# Reshaping a nanobody against an IS200-like transposase

The target is a bacterial transposase IS200-like domain-containing protein, or possibly one domain of it.

Target sequence: MSHTYAQNMIHVVFSTKDRRKSISLEFQPKMWAYSAAICKKQGIFVHAVGGMEDHVHFLIQVPPTMALAKAVLAIKSNSSRWANEEGHTFAWQQGCAPFSVSASIVPAVVRYIRDQKAHHRKMSFDEEFLVLLKKHGIEFDPNFVFG

Starting nanobody: QVQLQESGGGLVQAGGSLRLSCAASGGTFRINYMAWFRQAPGKAREFAAGIQKYDGDTDYEDSVKGRFTISRDNAKNTMYLQMNSLKPEDTAVYYCAAANYVADGGYYPPEFYDYWGKGTQVTVSS

The two are predicted to dock like this:
Amino acid sequence: MSHTYAQNMIHVVFSTKDRRKSISLEFQPKMWAYSAAICKKQGIFVHAVGGMEDHVHFLIQVPPTMALAKAVLAIKSNSSRWANEEGHTFAWQQGCAPFSVSASIVPAVVRYIRDQKAHHRKMSFDEEFLVLLKKHGIEFDPNFVFG
Amino acid sequence: QVQLQESGGGLVQAGGSLRLSCAASGGTFRINYMAWFRQAPGKAREFAAGIQKYDGDTDYEDSVKGRFTISRDNAKNTMYLQMNSLKPEDTAVYYCAAANYVADGGYYPPEFYDYWGKGTQVTVSS
Repeated sequence: MSHTYAQNMIHVVFSTKDRRKSISLEFQPKMWAYSAAICKKQGIFVHAVGGMEDHVHFLIQVPPTMALAKAVLAIKSNSSRWANEEGHTFAWQQGCAPFSVSASIVPAVVRYIRDQKAHHRKMSFDEEFLVLLKKHGIEFDPNFVFG
Repeated sequence: QVQLQESGGGLVQAGGSLRLSCAASGGTFRINYMAWFRQAPGKAREFAAGIQKYDGDTDYEDSVKGRFTISRDNAKNTMYLQMNSLKPEDTAVYYCAAANYVADGGYYPPEFYDYWGKGTQVTVSS
């Protein structure tokens, strides 16, 4: 007999269109809560959510039967629609950056996401994003990575 | 469904101690953050202390820091608040709250929390 045991932990990062500061500090709790509720309805377990006015981080556990692209699309499309219905002029960037996370580093990723405000006192989203791509060994063209 | 039940409240003289408990039941594997709020007569419900699942990191409101200690017993799905050196100003209804996820910024307003207990009265006499 064989058994498959899986825990698909994904650190997902994406920004507002053109990195506009569209998620005010006052709006962030509502946006985070709504996005988490979307995940719950889709069977996606959110462990942490946080970010800045121009981007968001999620640590999610994606069911093994769900395509990663479907999970990200569900979050982005529903939260964007809801934000516009709530009277915000809002759009996410095209694309996203999902990174796999081993169980052993989950506490560190949760802390990183929790501490986004402190982290970005010294570092822009653009700088953070390049660091993440390098850490995960993802090739990119510096001239187009933000397009 | 997650349900939260507080216990341990009561009447105590200033300088005394109480230990509050919050037992969680139902889909508790989805609880990643737990907290105590308190509401004094005529005041808004305010954060007192919180604890996260993964590394047990804790948060305290300044007025309780050093006197209150929050802890969690994962085997019993129970959170505790040890309250020492109690003052009449600590008189309030204490509420257990829980959230499915950890959020950034140390900003934990009541709408962050997915589940709430009914509250337990703590009265500190002078």

The site combines a strand running from target Phe45 to Gly51 with two helices, one bearing Trp32 and Ala36, the other Val110, Arg111 and Arg114. The binder's CDR3 pairs with the strand through the backbones of Val102 and Asp104, flanked by Tyr101. In its CDR2, Tyr54 rests on target His47, while Asp55, Asp57 and Asp59 form salt bridges with the target's arginines.

Every structure and binding outcome here is computed, and none is measured. Residues are numbered sequentially along each chain, without an antibody numbering scheme. Each design makes replacements in the parent, the best binder so far, and is compared with it.

## D104M + Y107F

Predicted binding after D104M + Y107F is greatly reduced. In the parent, binder Asp104 hydrogen-bonds to target Trp32 and Gly51 and forms a salt bridge with Lys117, whereas binder Tyr107 only grazes target Pro29. Methionine cannot replace those polar side-chain contacts, making it the likelier cause, but the design has no reliable pose to inspect.

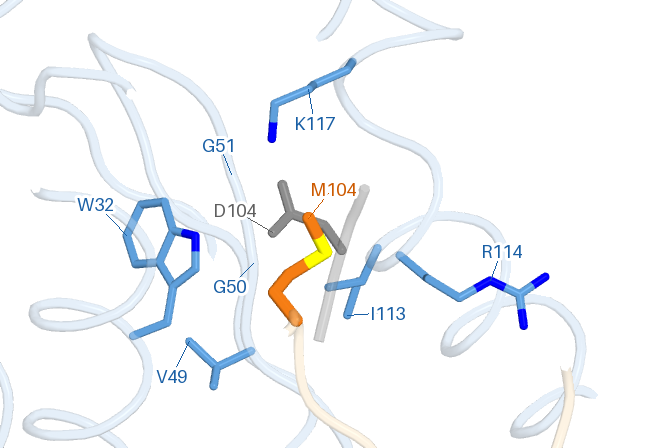
D104M near target Trp32, Gly51 and Lys117, with the old side chain gray, the new one orange and target residues blue. The close-ups each come from a single predicted structure, whose polar contacts are dashed; the text counts only contacts that most of the models share.

## D55S + D104P

Against the target, the D55S + D104P form is predicted to perform far worse than the parent, and its placement is uncertain. Serine removes the charge that pairs binder Asp55 with target Arg111. Proline lacks a backbone NH and restricts the loop, which may disrupt pairing with target Val49.

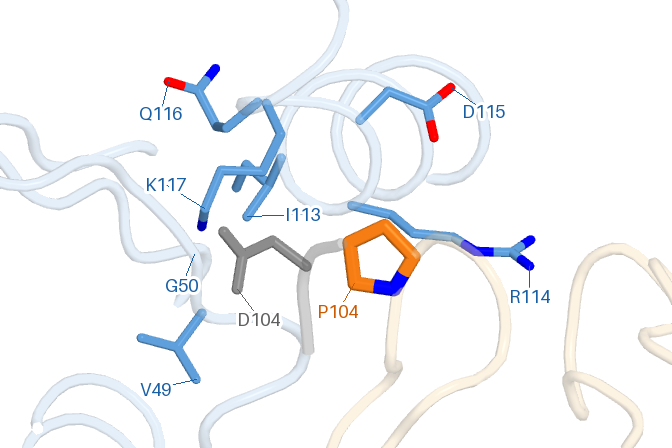
D104P, laid onto the parent's pose, near target Val49, Gly50 and Arg114.

## V102F + Y107N

V102F + Y107N may render the binder far less potent, according to the model, which finds no dependable pose. Binder Val102 pairs with the backbone of target His47 and Val49 while its side chain fits against Val110 and Arg114. A phenyl ring may be too large there, though losing the binder's peripheral Tyr107 could also contribute.

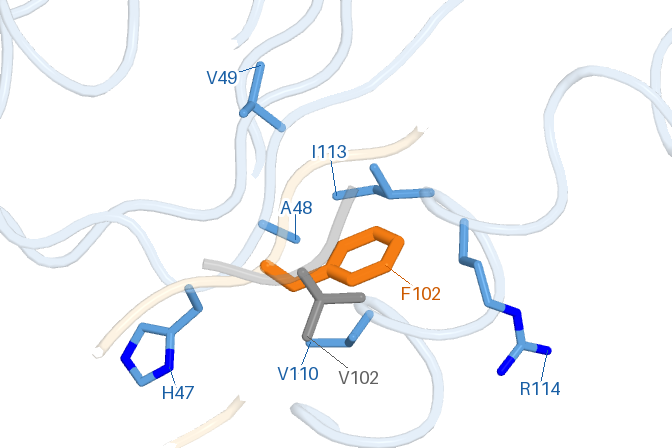
V102F among target His47, Val49, Val110 and Arg114.

## Y101I + Y108W

Carrying Y101I + Y108W, the binder is predicted to bind worse than the parent. Binder Tyr101 covers target Ala36, Val46, His47 and Val49, and shorter, branched isoleucine may fill that space poorly. Binder Tyr108 only brushes target Arg114. With the new pose unresolved, the two effects cannot be separated.

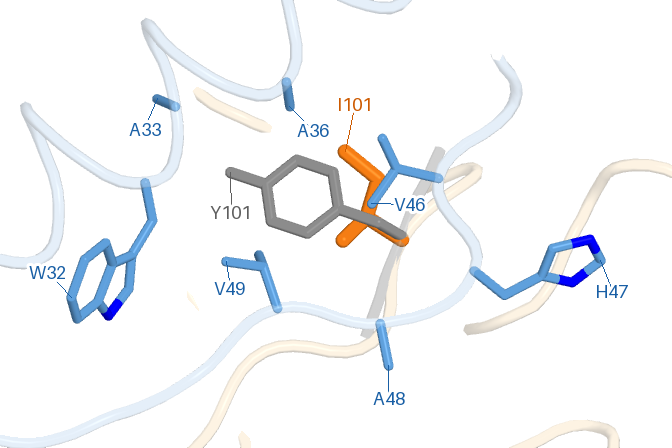
Y101I beside target Ala36, Val46 and Val49.

## N32L + A103V

Modelled binding after N32L + A103V is reduced. Both binder positions go from faint contact to real packing, Leu32 in CDR1 against target His47 and Val103 against target Trp32 and Val49. Binder Gln52 also gains a hydrogen bond to target Arg114.

However, binder Tyr54 loses its hydrogen bond to target His47 and its contact with Val106, and binder Asp57 loses its salt bridge to target Arg111. The added bulk seems to come at the expense of the CDR2 fit.

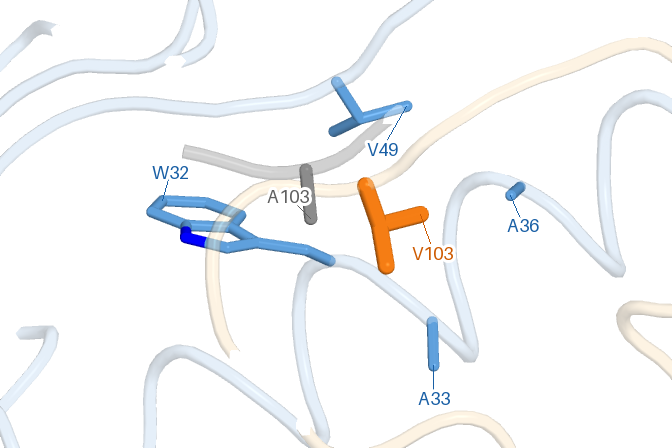
A103V next to target Trp32 and Val49.

## D59K + G105R

The D59K + G105R form is expected to perform on a par with the parent, and is not kept. Binder position 59 gives up its salt bridge to target Arg114, and Arg105 only skims that residue, where glycine made a backbone hydrogen bond. Binder Asp57 loses its bridge to target Arg111, while binder Gln52 gains a hydrogen bond to target Arg114. These lost contacts may be individually dispensable.

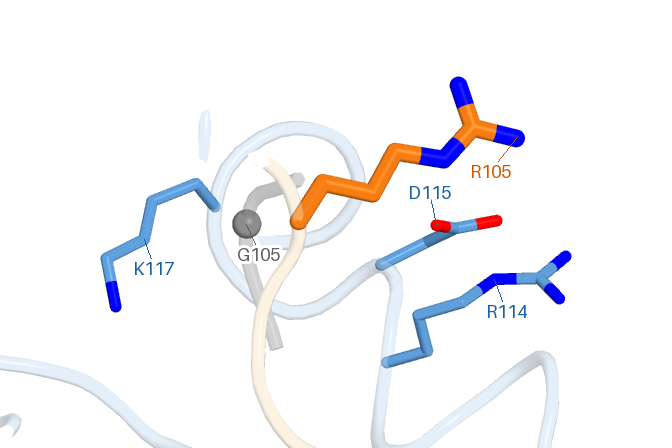
G105R near target Arg114, Asp115 and Lys117.

## N32D + A103M

In the model, N32D + A103M makes the binder far less potent, with no trustworthy pose. Binder Asn32 lightly touches target Phe45, Val46 and His47, and binder Ala103 lies close to target Val49. A charge beside that largely nonpolar strand, or a long side chain in place of alanine, could be hard to accommodate.

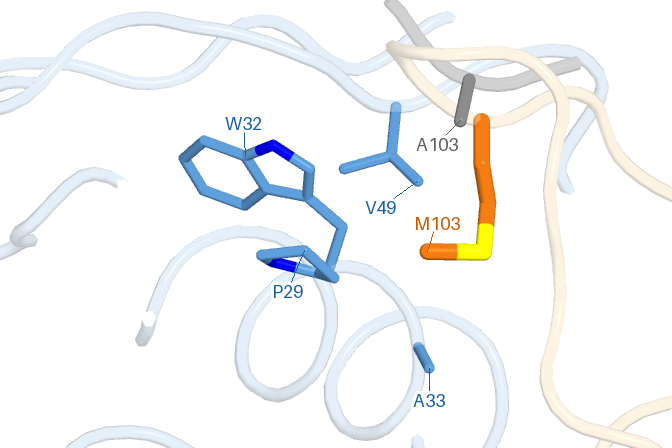
A103M near target Pro29, Trp32 and Val49.

## Y54W + D104Y

With Y54W + D104Y, the binder is computed to bind far worse than the parent, and no clear pose emerges. Tryptophan removes the hydroxyl of binder Tyr54, which hydrogen-bonds to target His47. Tyrosine at 104 puts a large ring where aspartate nestles against target Gly50, so crowding is plausible.

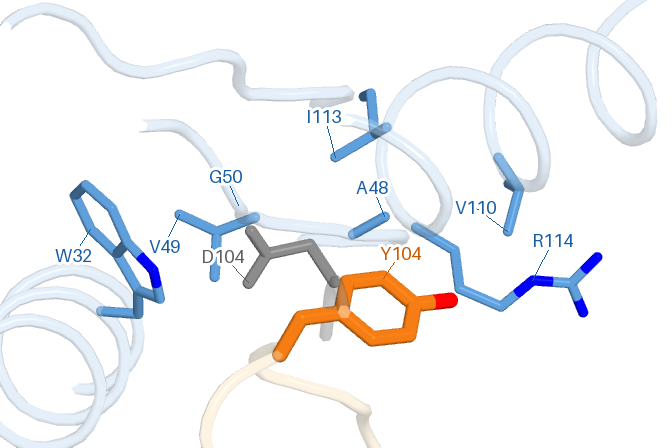
D104Y among target Trp32, Gly50 and Arg114.

## D104S + G105R

Predicted binding after D104S + G105R is improved, and this design becomes the parent. Binder Ser104 loses the salt bridge to target Lys117 but keeps the hydrogen bonds to the backbone of Val49 and Gly51. A small polar residue appears sufficient here, even without a charge.

Binder Arg105 retains glycine's backbone bond to target Arg114, packs against it and adds a salt bridge to Asp115, despite the positive charges nearby. Binder Asp57 and Pro109 gain packing on target Arg111 and Pro29, respectively. G105R brought no gain alongside D59K, so its value may depend on its partner.

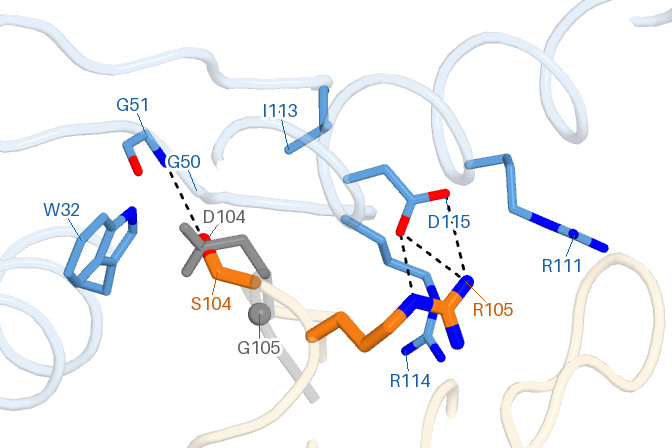
D104S and G105R near target Gly51, Arg114 and Asp115.

## Y54M + S104Y

The Y54M + S104Y form is predicted to perform far worse than the new parent and cannot be placed reliably. Methionine removes the ring and hydroxyl that binder Tyr54 presents to target His47. Tyrosine again replaces a small residue beside target Gly51, reinforcing the suspicion that binder position 104 has little room.

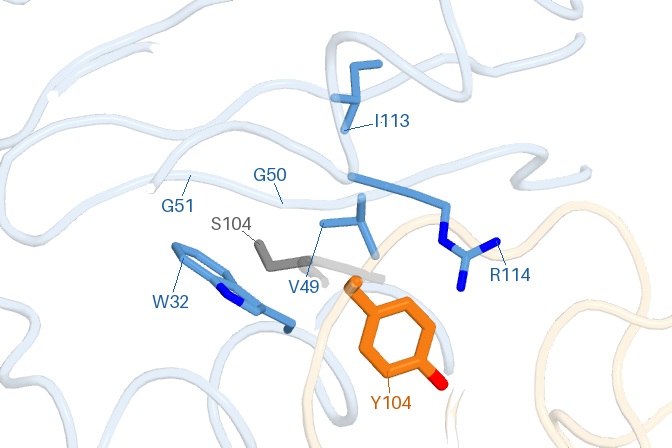
S104Y near target Trp32, Val49 and Gly51.

## D57S + N100G + R105K + E111D

D57S + N100G + R105K + E111D is expected to leave the binder far less potent. Binder Ser57 cannot keep aspartate's salt bridges to target Arg111 and Arg114. Binder Lys105 still holds target Arg114 but no longer pairs with Asp115, and binder Tyr108 loses a hydrogen bond to target Arg114.

Binder positions 100 and 111 touch the target only lightly before and after. The lost polar contacts offer the simplest explanation, although glycine may also loosen CDR3.

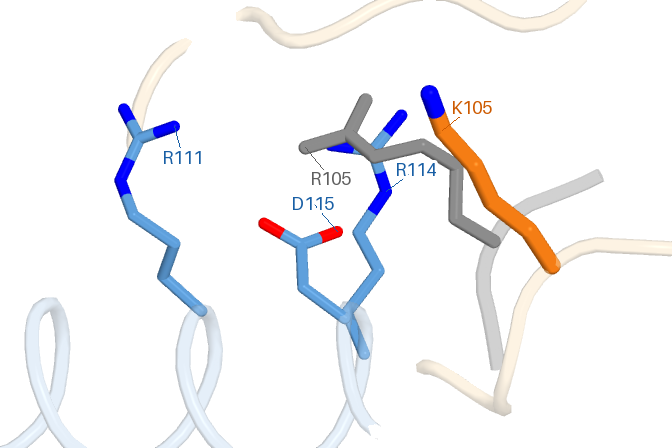
R105K beside target Arg111, Arg114 and Asp115.

## N100T + Y101W

Carrying N100T + Y101W, the binder is predicted to bind better than the parent, and both replacements are carried forward. Binder Trp101 keeps tyrosine's contacts with target Ala36, Val46 and Val49 and extends to Trp32 and Ala33. Binder Thr100 remains marginal, and binder Pro109 eases off target Pro29. Broader coverage of the hydrophobic patch is a plausible reason, though neither replacement is tested alone.

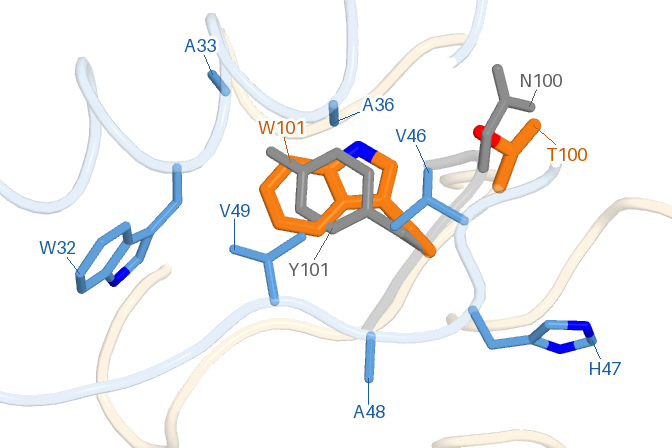
Y101W and N100T near target Trp32, Ala33, Ala36 and Val46.

## Y54W + T58R

Computed binding after Y54W + T58R is reduced. Binder Trp54 packs on the same target residues as tyrosine, namely His47, Val106, Pro107 and Val110, but loses the hydrogen bond to His47. Binder Arg58 finds no stable partner, where threonine grazed target Arg114.

Neighboring contacts rearrange: binder Asn32 picks up a bond to target His47, while binder Val102 shifts from target Val110 to Ala48. The larger ring may disturb the fit without covering anything new.

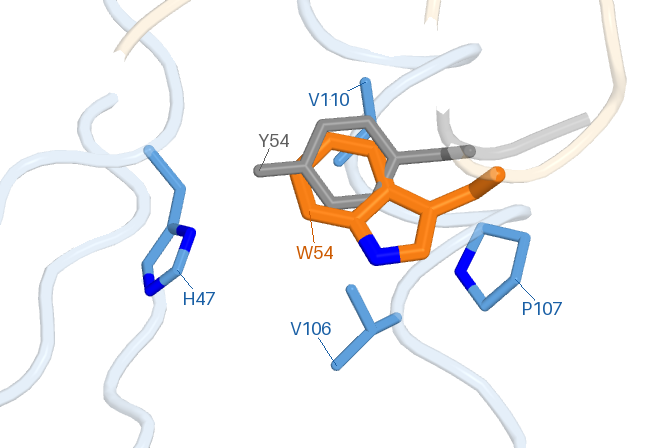
Y54W against target His47, Val106, Pro107 and Val110.

## D57E + P109L

The D57E + P109L form performs on a par with the parent in the model, so the parent stays. Binder Glu57 keeps the salt bridge to target Arg114 but lets go of Arg111. Binder Leu109, like proline, only brushes target Pro29. Gains elsewhere, such as binder Arg30 on target Phe45, may offset losses such as the bridge from binder Asp59 to target Arg114.

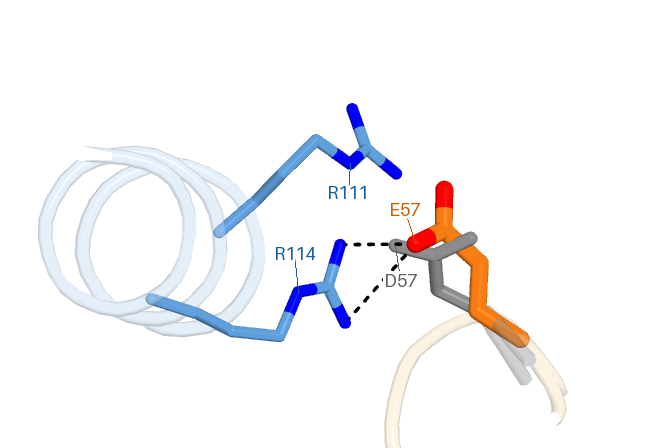
D57E beside target Arg111 and Arg114.

## D57E + W101Y

D57E + W101Y is predicted to make the binder less potent than the parent. This time binder Glu57 reproduces aspartate's contacts, including both salt bridges. Binder Tyr101, however, gives up tryptophan's reach to target Trp32 and Ala33. The smaller ring is the likelier cause in this setting.

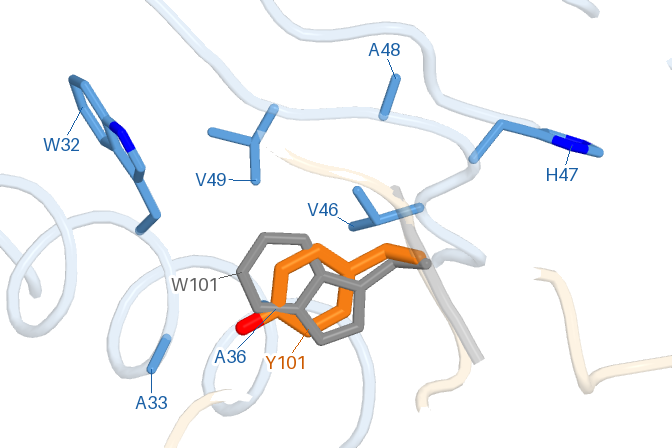
W101Y near target Trp32, Ala33, Ala36 and Val49.

## D57L + T58I + S104G + R105Y

With D57L + T58I + S104G + R105Y, the binder is expected to bind far worse than the parent. Binder Leu57 touches target Arg114 but cannot form salt bridges, and binder Ile58 makes no lasting contact. Binder Gly104 keeps the backbone pairing with target Val49 but loses serine's bond to Gly51. Binder Tyr105 leaves target Arg114 and Asp115 for Pro29 and Trp32. The new nonpolar contacts apparently fail to repay so many lost polar ones.

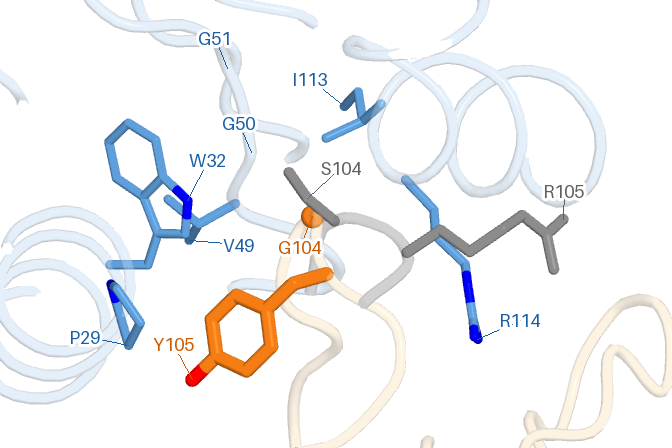
R105Y and S104G near target Pro29, Trp32, Gly51 and Arg114.

## D57E + A99L + W101Y + P109L

Predicted binding after D57E + A99L + W101Y + P109L is improved, giving a new parent. Binder Glu57 bridges to target Arg111 alone, and binder Tyr101 trades target Trp32 and Ala33 for His47. Binder Leu109 now packs against target Pro29. Binder Arg105 leaves target Arg114 to lie on Leu25, Gln28 and Pro29, hydrogen-bonding to the Leu25 backbone.

D57E + W101Y alone was predicted to weaken binding, so the two leucines together make the difference. Binder position 99 has no consistent target contact as either alanine or leucine, so any effect is probably indirect, perhaps through the shape of CDR3.

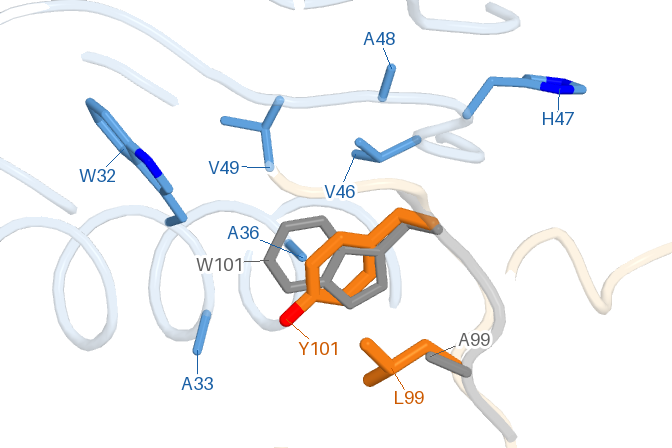
W101Y and A99L, with target Trp32, Ala36, Val46 and His47.

## D55G + D59N + R105I + L109H

The D55G + D59N + R105I + L109H form is predicted to perform far worse than the parent. Binder Gly55 loses the salt bridge to target Arg111. Binder Ile105 stays on target Gln28 and Pro29 but no longer reaches Leu25, and binder Tyr54 loses its bond to target His47 and its contact with Val110.

Binder position 59 has no stable contact either way, and binder His109 still rests on target Pro29. The changes at 55 and 105 are therefore the stronger suspects.

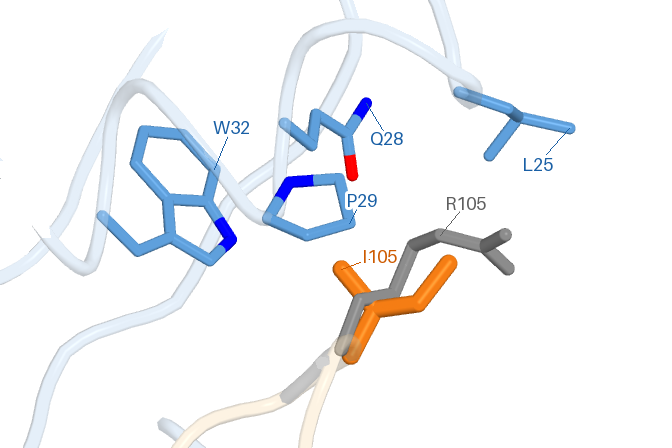
R105I near target Leu25, Gln28 and Pro29.

## The resulting nanobody

The best design overall comes from D57E + A99L + W101Y + P109L. Relative to the start it carries D57E + A99L + N100T + D104S + G105R + P109L, with tyrosine restored at 101. It is predicted to bind far better than the starting nanobody, and its interface is modelled with confidence.

Final sequence: QVQLQESGGGLVQAGGSLRLSCAASGGTFRINYMAWFRQAPGKAREFAAGIQKYDGETDYEDSVKGRFTISRDNAKNTMYLQMNSLKPEDTAVYYCAALTYVASRGYYLPEFYDYWGKGTQVTVSS

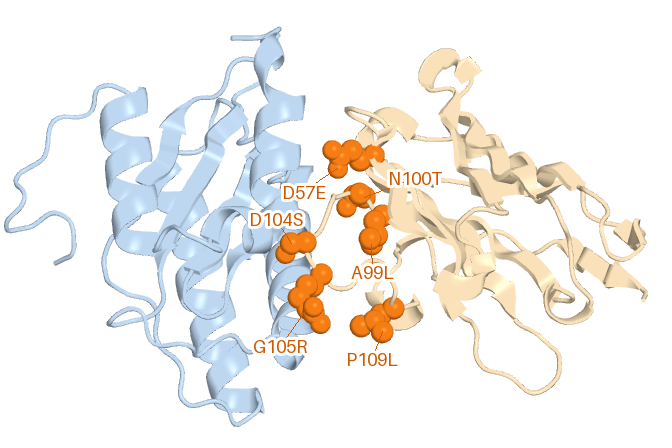
The final complex, with the target pale blue, the binder pale orange and side chains that differ from the start shown as orange spheres.

## What the predictions favor at this site

The predictions favor a CDR3 that pairs with the target strand at His47 and Val49. On the binder, that means an aromatic residue at 101, compact Val102 and Ala103, and a small polar residue at 104 to hydrogen-bond with target Gly51. Whether tyrosine or tryptophan suits 101 depends on the surrounding loop.

At the edge of the site, they favor binder Arg105, whose long side chain can find a polar partner on either helix. Binder Leu109 and Phe112 cover target Pro29, Leu99 may support the loop, and binder Arg30 rests on target Phe45.

In CDR2, the preference is for binder Tyr54 against target His47 and acidic residues at 55 and 57 facing target Arg111. The charge at binder position 59 appears less important.

The predictions argue against bulk at binder positions 102 to 104, proline at 104, and trading polar contacts for nonpolar packing. Because every design combines replacements, these preferences for single positions remain inferences.